# Mutating a nanobody against a YodL-like protein

Target, a YodL-like protein from Bacillaceae: MVRLWGKKMWMAKRVYEAVIFQTPRFGETKGYRQVCRITVTAADHREALSTLYRMFNVADLMPKNCQARFMGTGDIVLIDEGRKGQTYYRLCPDGWKPVERQRVC

Starting nanobody, numbered sequentially along the chain: QVQLVQSGGGLVQAGGSLRLSCAASVRGVSIESMGWYRQAPGKQRELVADITSSGNTNYADSGKGRFTISRDNAKNTVYLQMNRLKPEDTAVYYCHALVWGSGFKGAWGQGTQVTVSS

Predicted complex (target, then binder):
Amino acid sequence: MVRLWGKKMWMAKRVYEAVIFQTPRFGETKGYRQVCRITVTAADHREALSTLYRMFNVADLMPKNCQARFMGTGDIVLIDEGRKGQTYYRLCPDGWKPVERQRVC
Amino acid sequence: QVQLVQSGGGLVQAGGSLRLSCAASVRGVSIESMGWYRQAPGKQRELVADITSSGNTNYADSGKGRFTISRDNAKNTVYLQMNRLKPEDTAVYYCHALVWGSGFKGAWGQGTQVTVSS
């Protein structure tokens, strides 16, 4: 563990369960559907989302059992931590932003 | 750090074509995607097209079939070829980059006016 001005620089990695949602067509704002459920190992949500973005933008890395298009603006990722909570993120022009669950329907 | 410099644009008659360019200068971050947004008077800024570092493209319905996004990796430059332009395409067009440093963040170009006369 390395400290920098009262902040931890090193975090242990965890396994996160993630669910990918996409609209039927790129650019739509409603009608999201679950297209993939997958696990990702990361130190925090920020790293998990970055890993998923890269994984879903390289054809050889995309899960074979999912019918997802390449991940892009507007897509939603749920990080499902069970009883610790469920957090939905949308990829916006300024990055991943938390969104309310009702935005997924 | 990312700096986006746009070129192209201008006035064109309906049915005509324009090509927009956007050159990126980067230091200490990586570009994950680049793309184009547009904003017409009185409207919200909307996505037109984007392209990822892996070359994956997405197009909004408004320009699908008429607009083509492309990238020159050696020049860190993206292009938007706009064909069969309509008056409804009149807007300020903004280059955008999604960058990764300590998290994902967006960067914007200065904007370029495109005016399509009927």

All structures and binding outcomes here were predicted by computation, and none was measured in an assay.

## Round 1: S102D

S102D was predicted to be neutral. In the binder's CDR3, the backbone of Ser102 had hydrogen-bonded to target Arg46. Aspartate formed a salt bridge with that arginine instead, but binder Trp100 stopped packing against it. Gain and loss may have cancelled, and the starting design remained the incumbent.

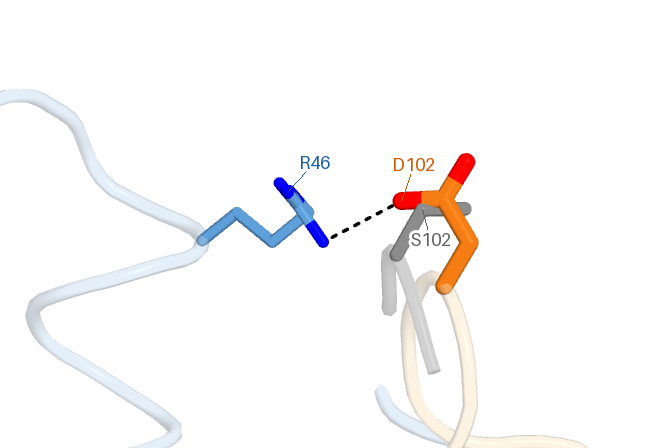
S102D beside target Arg46, with the old side chain in gray, the new one in orange and the target in blue. The close-ups each come from a single predicted structure, whose polar contacts are dashed; the text follows the consensus of the predictions, so the two can differ.

## Round 2: H96S

H96S made the nanobody far less likely to bind, by the model. His96 in CDR3 had rested against target Pro93 and hydrogen-bonded to its backbone, whereas the mutant could not be placed with confidence. Serine was probably too short to do either job.

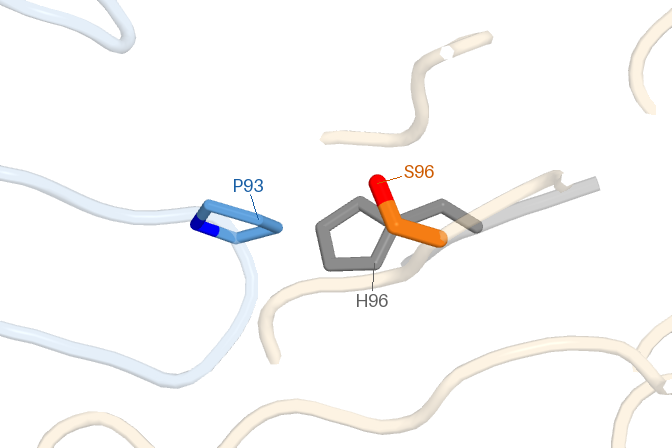
H96S beside target Pro93.

## Round 3: S54W+G106N

Predicted affinity was much lower with S54W+G106N. Ser54 in CDR2 had hydrogen-bonded to the backbone of target Asn57, while Gly106 in CDR3 had only grazed target Pro93 and Asp94. No reliable binding geometry emerged. Either larger residue might have crowded the interface, but their effects could not be separated.

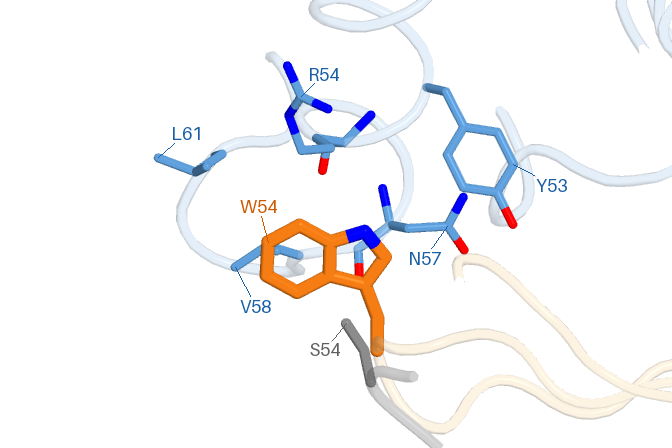
S54W laid onto the earlier design's pose, with target Tyr53, Arg54, Asn57, Val58 and Leu61.

## Round 4: N56T

N56T was predicted to be strongly deleterious. Asn56 in CDR2 had hydrogen-bonded to the backbone and side chain of target Asn57 and packed against target Phe70. With threonine, the nanobody's placement became uncertain. Although polar, this short, branched residue probably could not reproduce the bonding geometry of asparagine's amide.

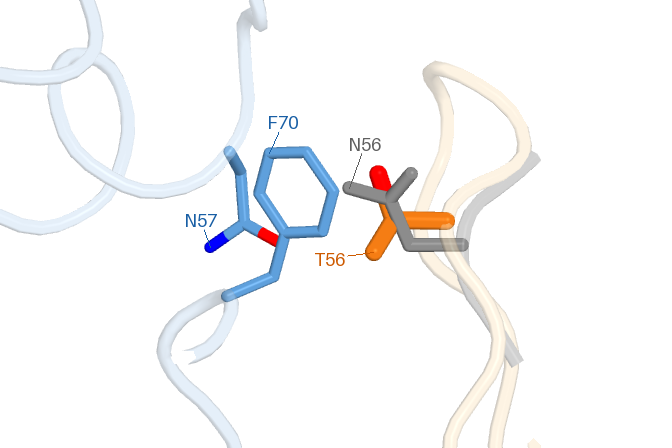
N56T with target Asn57 and Phe70.

## Round 5: N58Y+G106S

By the model, N58Y+G106S was far less likely to bind. Asn58 in CDR2 had lain against target Phe26, and binder Gly106 had skirted target Pro93 and Asp94. The mutant gave no trustworthy complex to inspect, and neither mutation could be blamed alone.

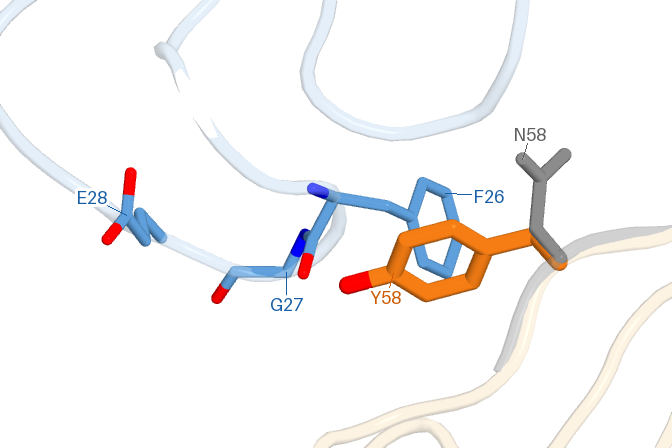
N58Y laid onto the earlier design's pose, with target Phe26, Gly27 and Glu28.

## Round 6: S54Q

S54Q gave higher predicted affinity and was carried forward in a new incumbent. The binder gave up serine's hydrogen bond to the backbone of target Asn57, and Gln54 packed against target Val58. Glutamine's longer, flexible side chain may have covered enough nonpolar surface to repay the lost bond.

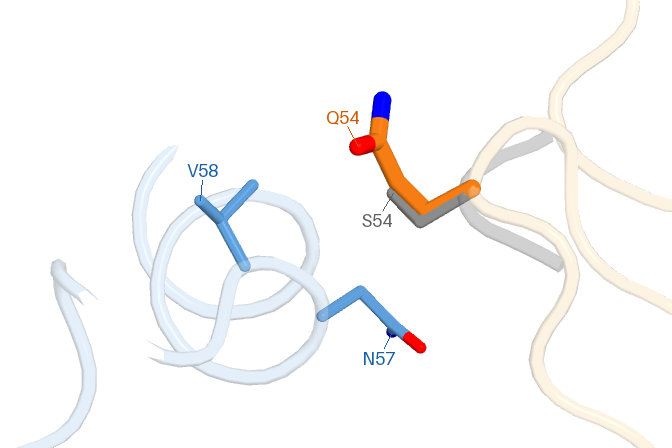
S54Q with target Asn57 and Val58.

## Round 7: K105L

K105L was predicted to be deleterious. At this CDR3 position, lysine and leucine alike made only glancing contact with target Pro93 and Asp94. However, neighboring binder Gly106 lost the backbone hydrogen bond that it made to target Asp94 in the incumbent. Leucine may therefore have acted indirectly, by shifting the loop.

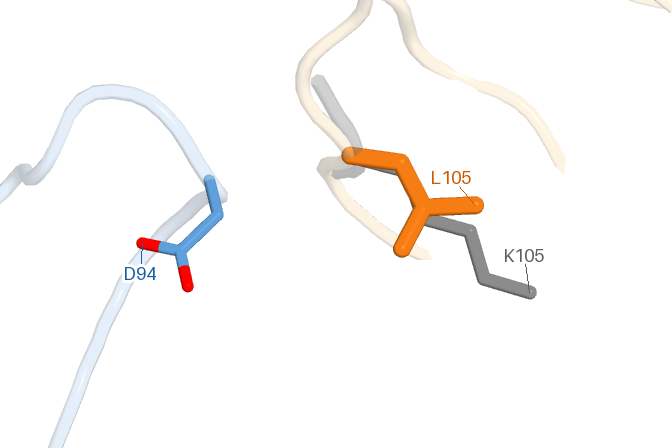
K105L near target Asp94.

## Round 8: L98N

L98N lowered predicted affinity. Leu98 in CDR3 had packed against target Tyr53 and Leu91, whereas asparagine merely brushed target Leu91, Cys92 and Pro93. Binder Phe104 also lost its packing with target Ser50, Tyr53 and Trp96, suggesting that the polar replacement had loosened a shared hydrophobic cluster. Binder Asp50 gained packing with target Phe26 and hydrogen bonds to target Thr73, but these did not compensate.

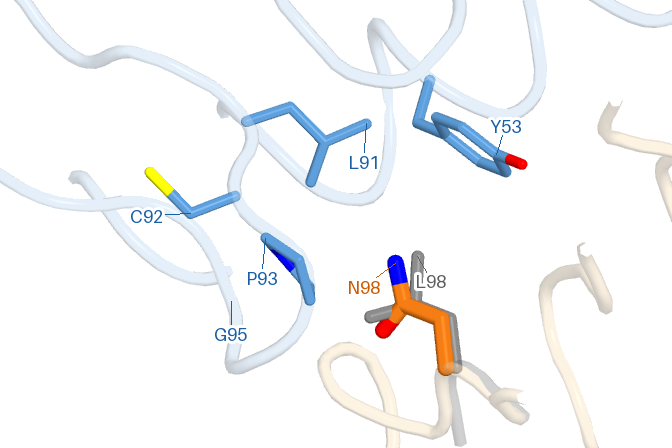
L98N with target Tyr53, Leu91, Cys92, Pro93 and Gly95.

## Round 9: Y59M+G106N

Y59M+G106N left the nanobody much less likely to bind, by the model. Tyr59 in CDR2 had scarcely reached target Phe26, while the backbone of binder Gly106 had bonded to target Asp94. As in the earlier rounds that replaced Gly106, no dependable pose was found. The loop may have needed glycine's small size or backbone freedom, but each replacement came with another mutation, so this remained a suspicion.

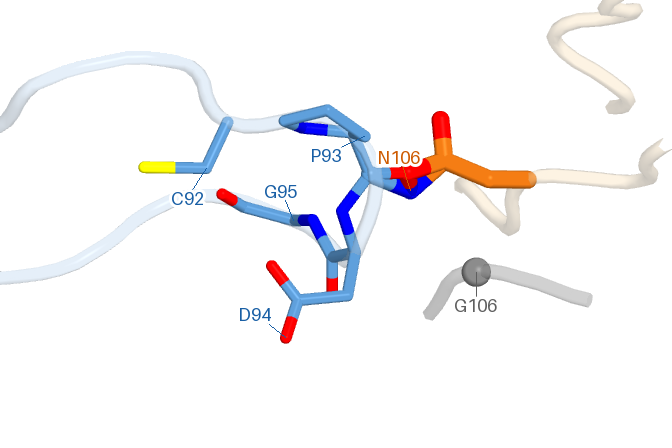
G106N with target Cys92, Pro93, Asp94 and Gly95.

## Round 10: N58H

N58H was predicted to be beneficial and joined S54Q in the incumbent. Binder His58 kept asparagine's contact with target Phe26, and added packing against target Phe70 and a hydrogen bond to its backbone. A flat ring with polar nitrogens plausibly suited a site that offered aromatic side chains beside an accessible backbone.

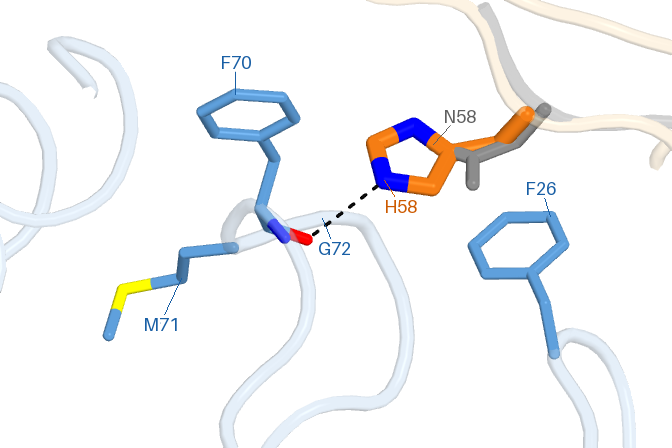
N58H with target Phe26, Phe70, Met71 and Gly72.

## Round 11: E32I+G101S

Predicted affinity was higher with E32I+G101S, and both mutations entered the incumbent. Glu32 in CDR1 had packed against target Tyr53 and formed a salt bridge with target Arg54. Isoleucine kept only the packing, perhaps offering the ring a better nonpolar partner. Position 101 in CDR3 had no persistent target contact before or after.

Elsewhere, binder Leu47 gained packing with target Thr73, as did binder Phe104 with target Leu91. Binder Gln54 parted from target Val58, binder Trp100 parted from target Arg46, and binder Asp61 approached the like charge of target Glu28. This round alone could not apportion the net gain between the mutations.

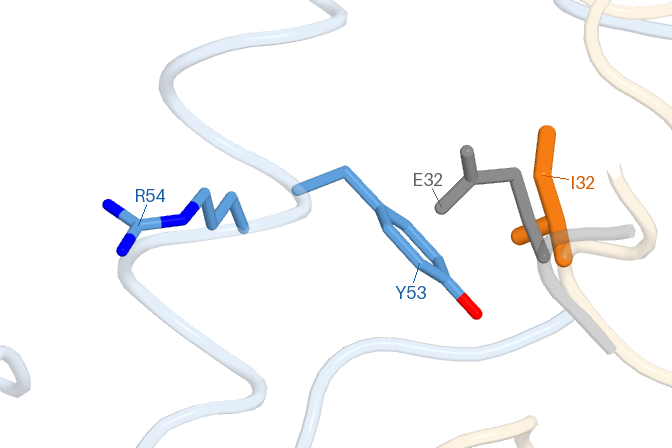
E32I with target Tyr53 and Arg54.

## Round 12: V99I

V99I left predicted affinity essentially unchanged and was not kept. Neither side chain at this CDR3 position steadily engaged the target, so the extra carbon presumably had little to act on. Binder Asp61 no longer lay close to target Glu28, without evident benefit.

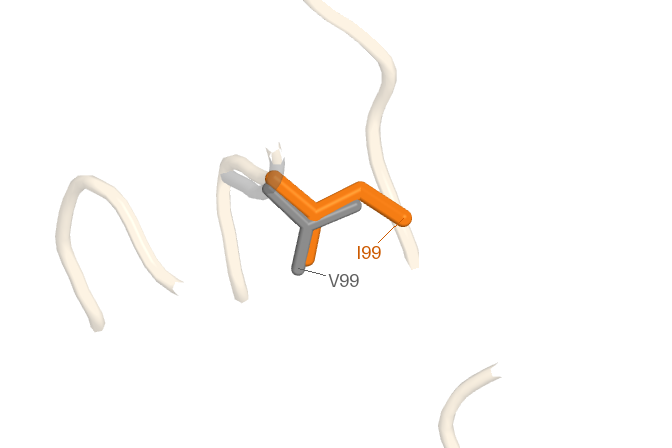
V99I, with no target residue close enough to be drawn.

## Round 13: N56Q

With N56Q, the design was less likely to bind, by the model. Binder Gln56 still packed against target Phe70 but lost the hydrogen bonds to target Asn57. Binder Leu47 also left target Thr73, although binder Gln54 regained target Val58 and binder Asp61 drew away from target Glu28. Glutamine's extra methylene probably put the same amide in an unsuitable place.

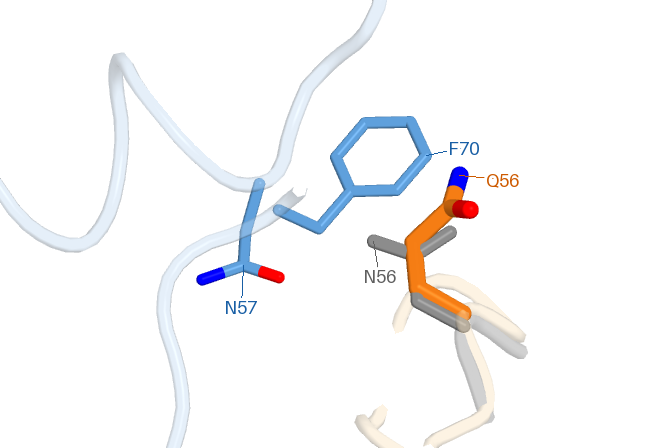
N56Q with target Asn57 and Phe70.

## Round 14: K105E

K105E was predicted to be neutral, so the incumbent stood. Glutamate, like lysine, stayed at the fringe of target Pro93 and Asp94, and the only contact lost was the like-charge approach of binder Asp61 to target Glu28. Tolerance of this reversal suggested that leucine's earlier penalty had not come from removing a positive charge.

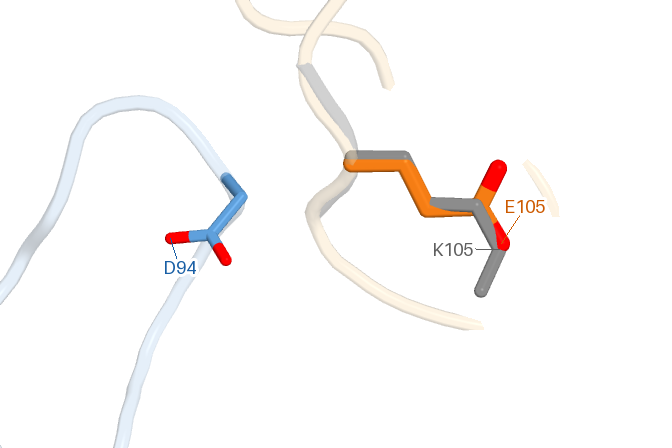
K105E near target Asp94.

## Round 15: N56L

N56L gave lower predicted affinity. Leucine packed against target Asn57 and Phe70, but its nonpolar side chain could not supply asparagine's hydrogen bonds. Separation of binder Asp61 from target Glu28 did not offset the loss. Together with threonine and glutamine, leucine suggested that binder position 56 needed an amide at just asparagine's reach.

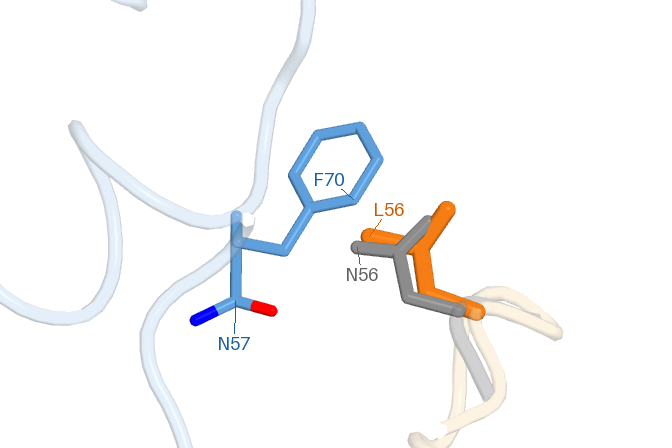
N56L with target Asn57 and Phe70.

## Round 16: S102D

S102D, now made in the updated incumbent, was again predicted to be neutral and was not retained. A faint contact between binder Ser102 and target Arg46 became a salt bridge. The cost of stripping water from the charged groups may have offset their attraction.

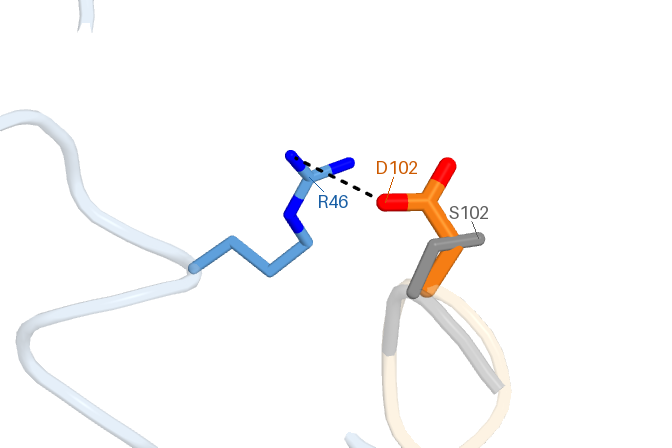
S102D beside target Arg46.

## Round 17: I32E

The reversion I32E was predicted to be strongly deleterious. Binder Ile32 had packed against target Tyr53, and restoring glutamate while keeping Ser101 left the nanobody without a convincing pose. This isolated isoleucine as important in the incumbent. Yet earlier designs with Gly101 had accommodated Glu32, and the contacts did not explain why the penalty was now so large.

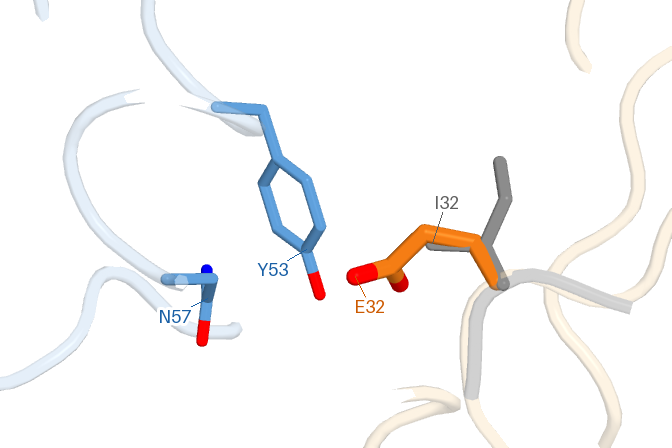
I32E laid onto the earlier design's pose, with target Tyr53 and Asn57.

## The final design: E32I+S54Q+N58H+G101S

The best design was the incumbent from round 11. By the model, it was far more likely to bind than the starting nanobody, and its interface was predicted with confidence.

Final sequence: QVQLVQSGGGLVQAGGSLRLSCAASVRGVSIISMGWYRQAPGKQRELVADITSQGNTHYADSGKGRFTISRDNAKNTVYLQMNRLKPEDTAVYYCHALVWSSGFKGAWGQGTQVTVSS

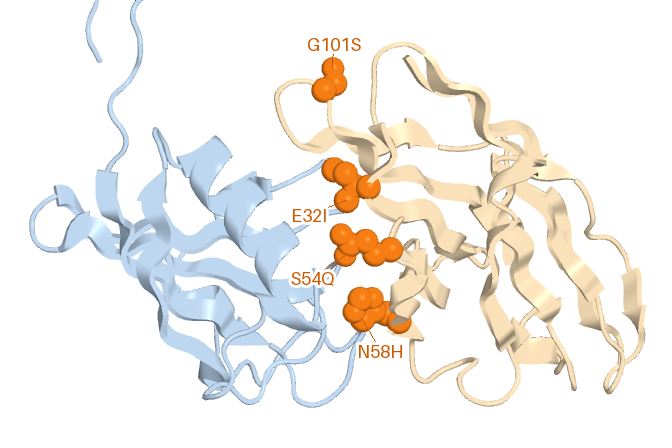
The whole final complex, with the target in pale blue, the binder in pale orange and the side chains that differ from the start as orange spheres.

## What this target wanted from a binder

The predictions favored hydrophobic binder residues over target Ser50, Tyr53, Leu91 and Trp96, supplied by Ile32, Leu98, Trp100 and Phe104. They also favored side chains that combined packing with well-placed hydrogen bonds: binder Asn56 at target Asn57 and Phe70, binder His58 at target Phe26 and Phe70, and binder His96 at target Pro93. Glutamine was favored over serine at binder position 54, although its packing did not persist.

In the binder's framework, Tyr37 and Trp108 lay against target Pro93, Leu47 met target Phe26 and Thr73, and Asp61 formed a salt bridge with target Arg25, but no mutation tested these positions.

The predictions disfavored replacing binder Asn56, shrinking His96, making Leu98 polar, returning Ile32 to glutamate or placing leucine at position 105. On weaker evidence, they favored leaving Gly106 alone. A salt bridge from binder position 102 brought no predicted gain, so close packing and precise hydrogen bonding appeared more useful here than added charge pairing.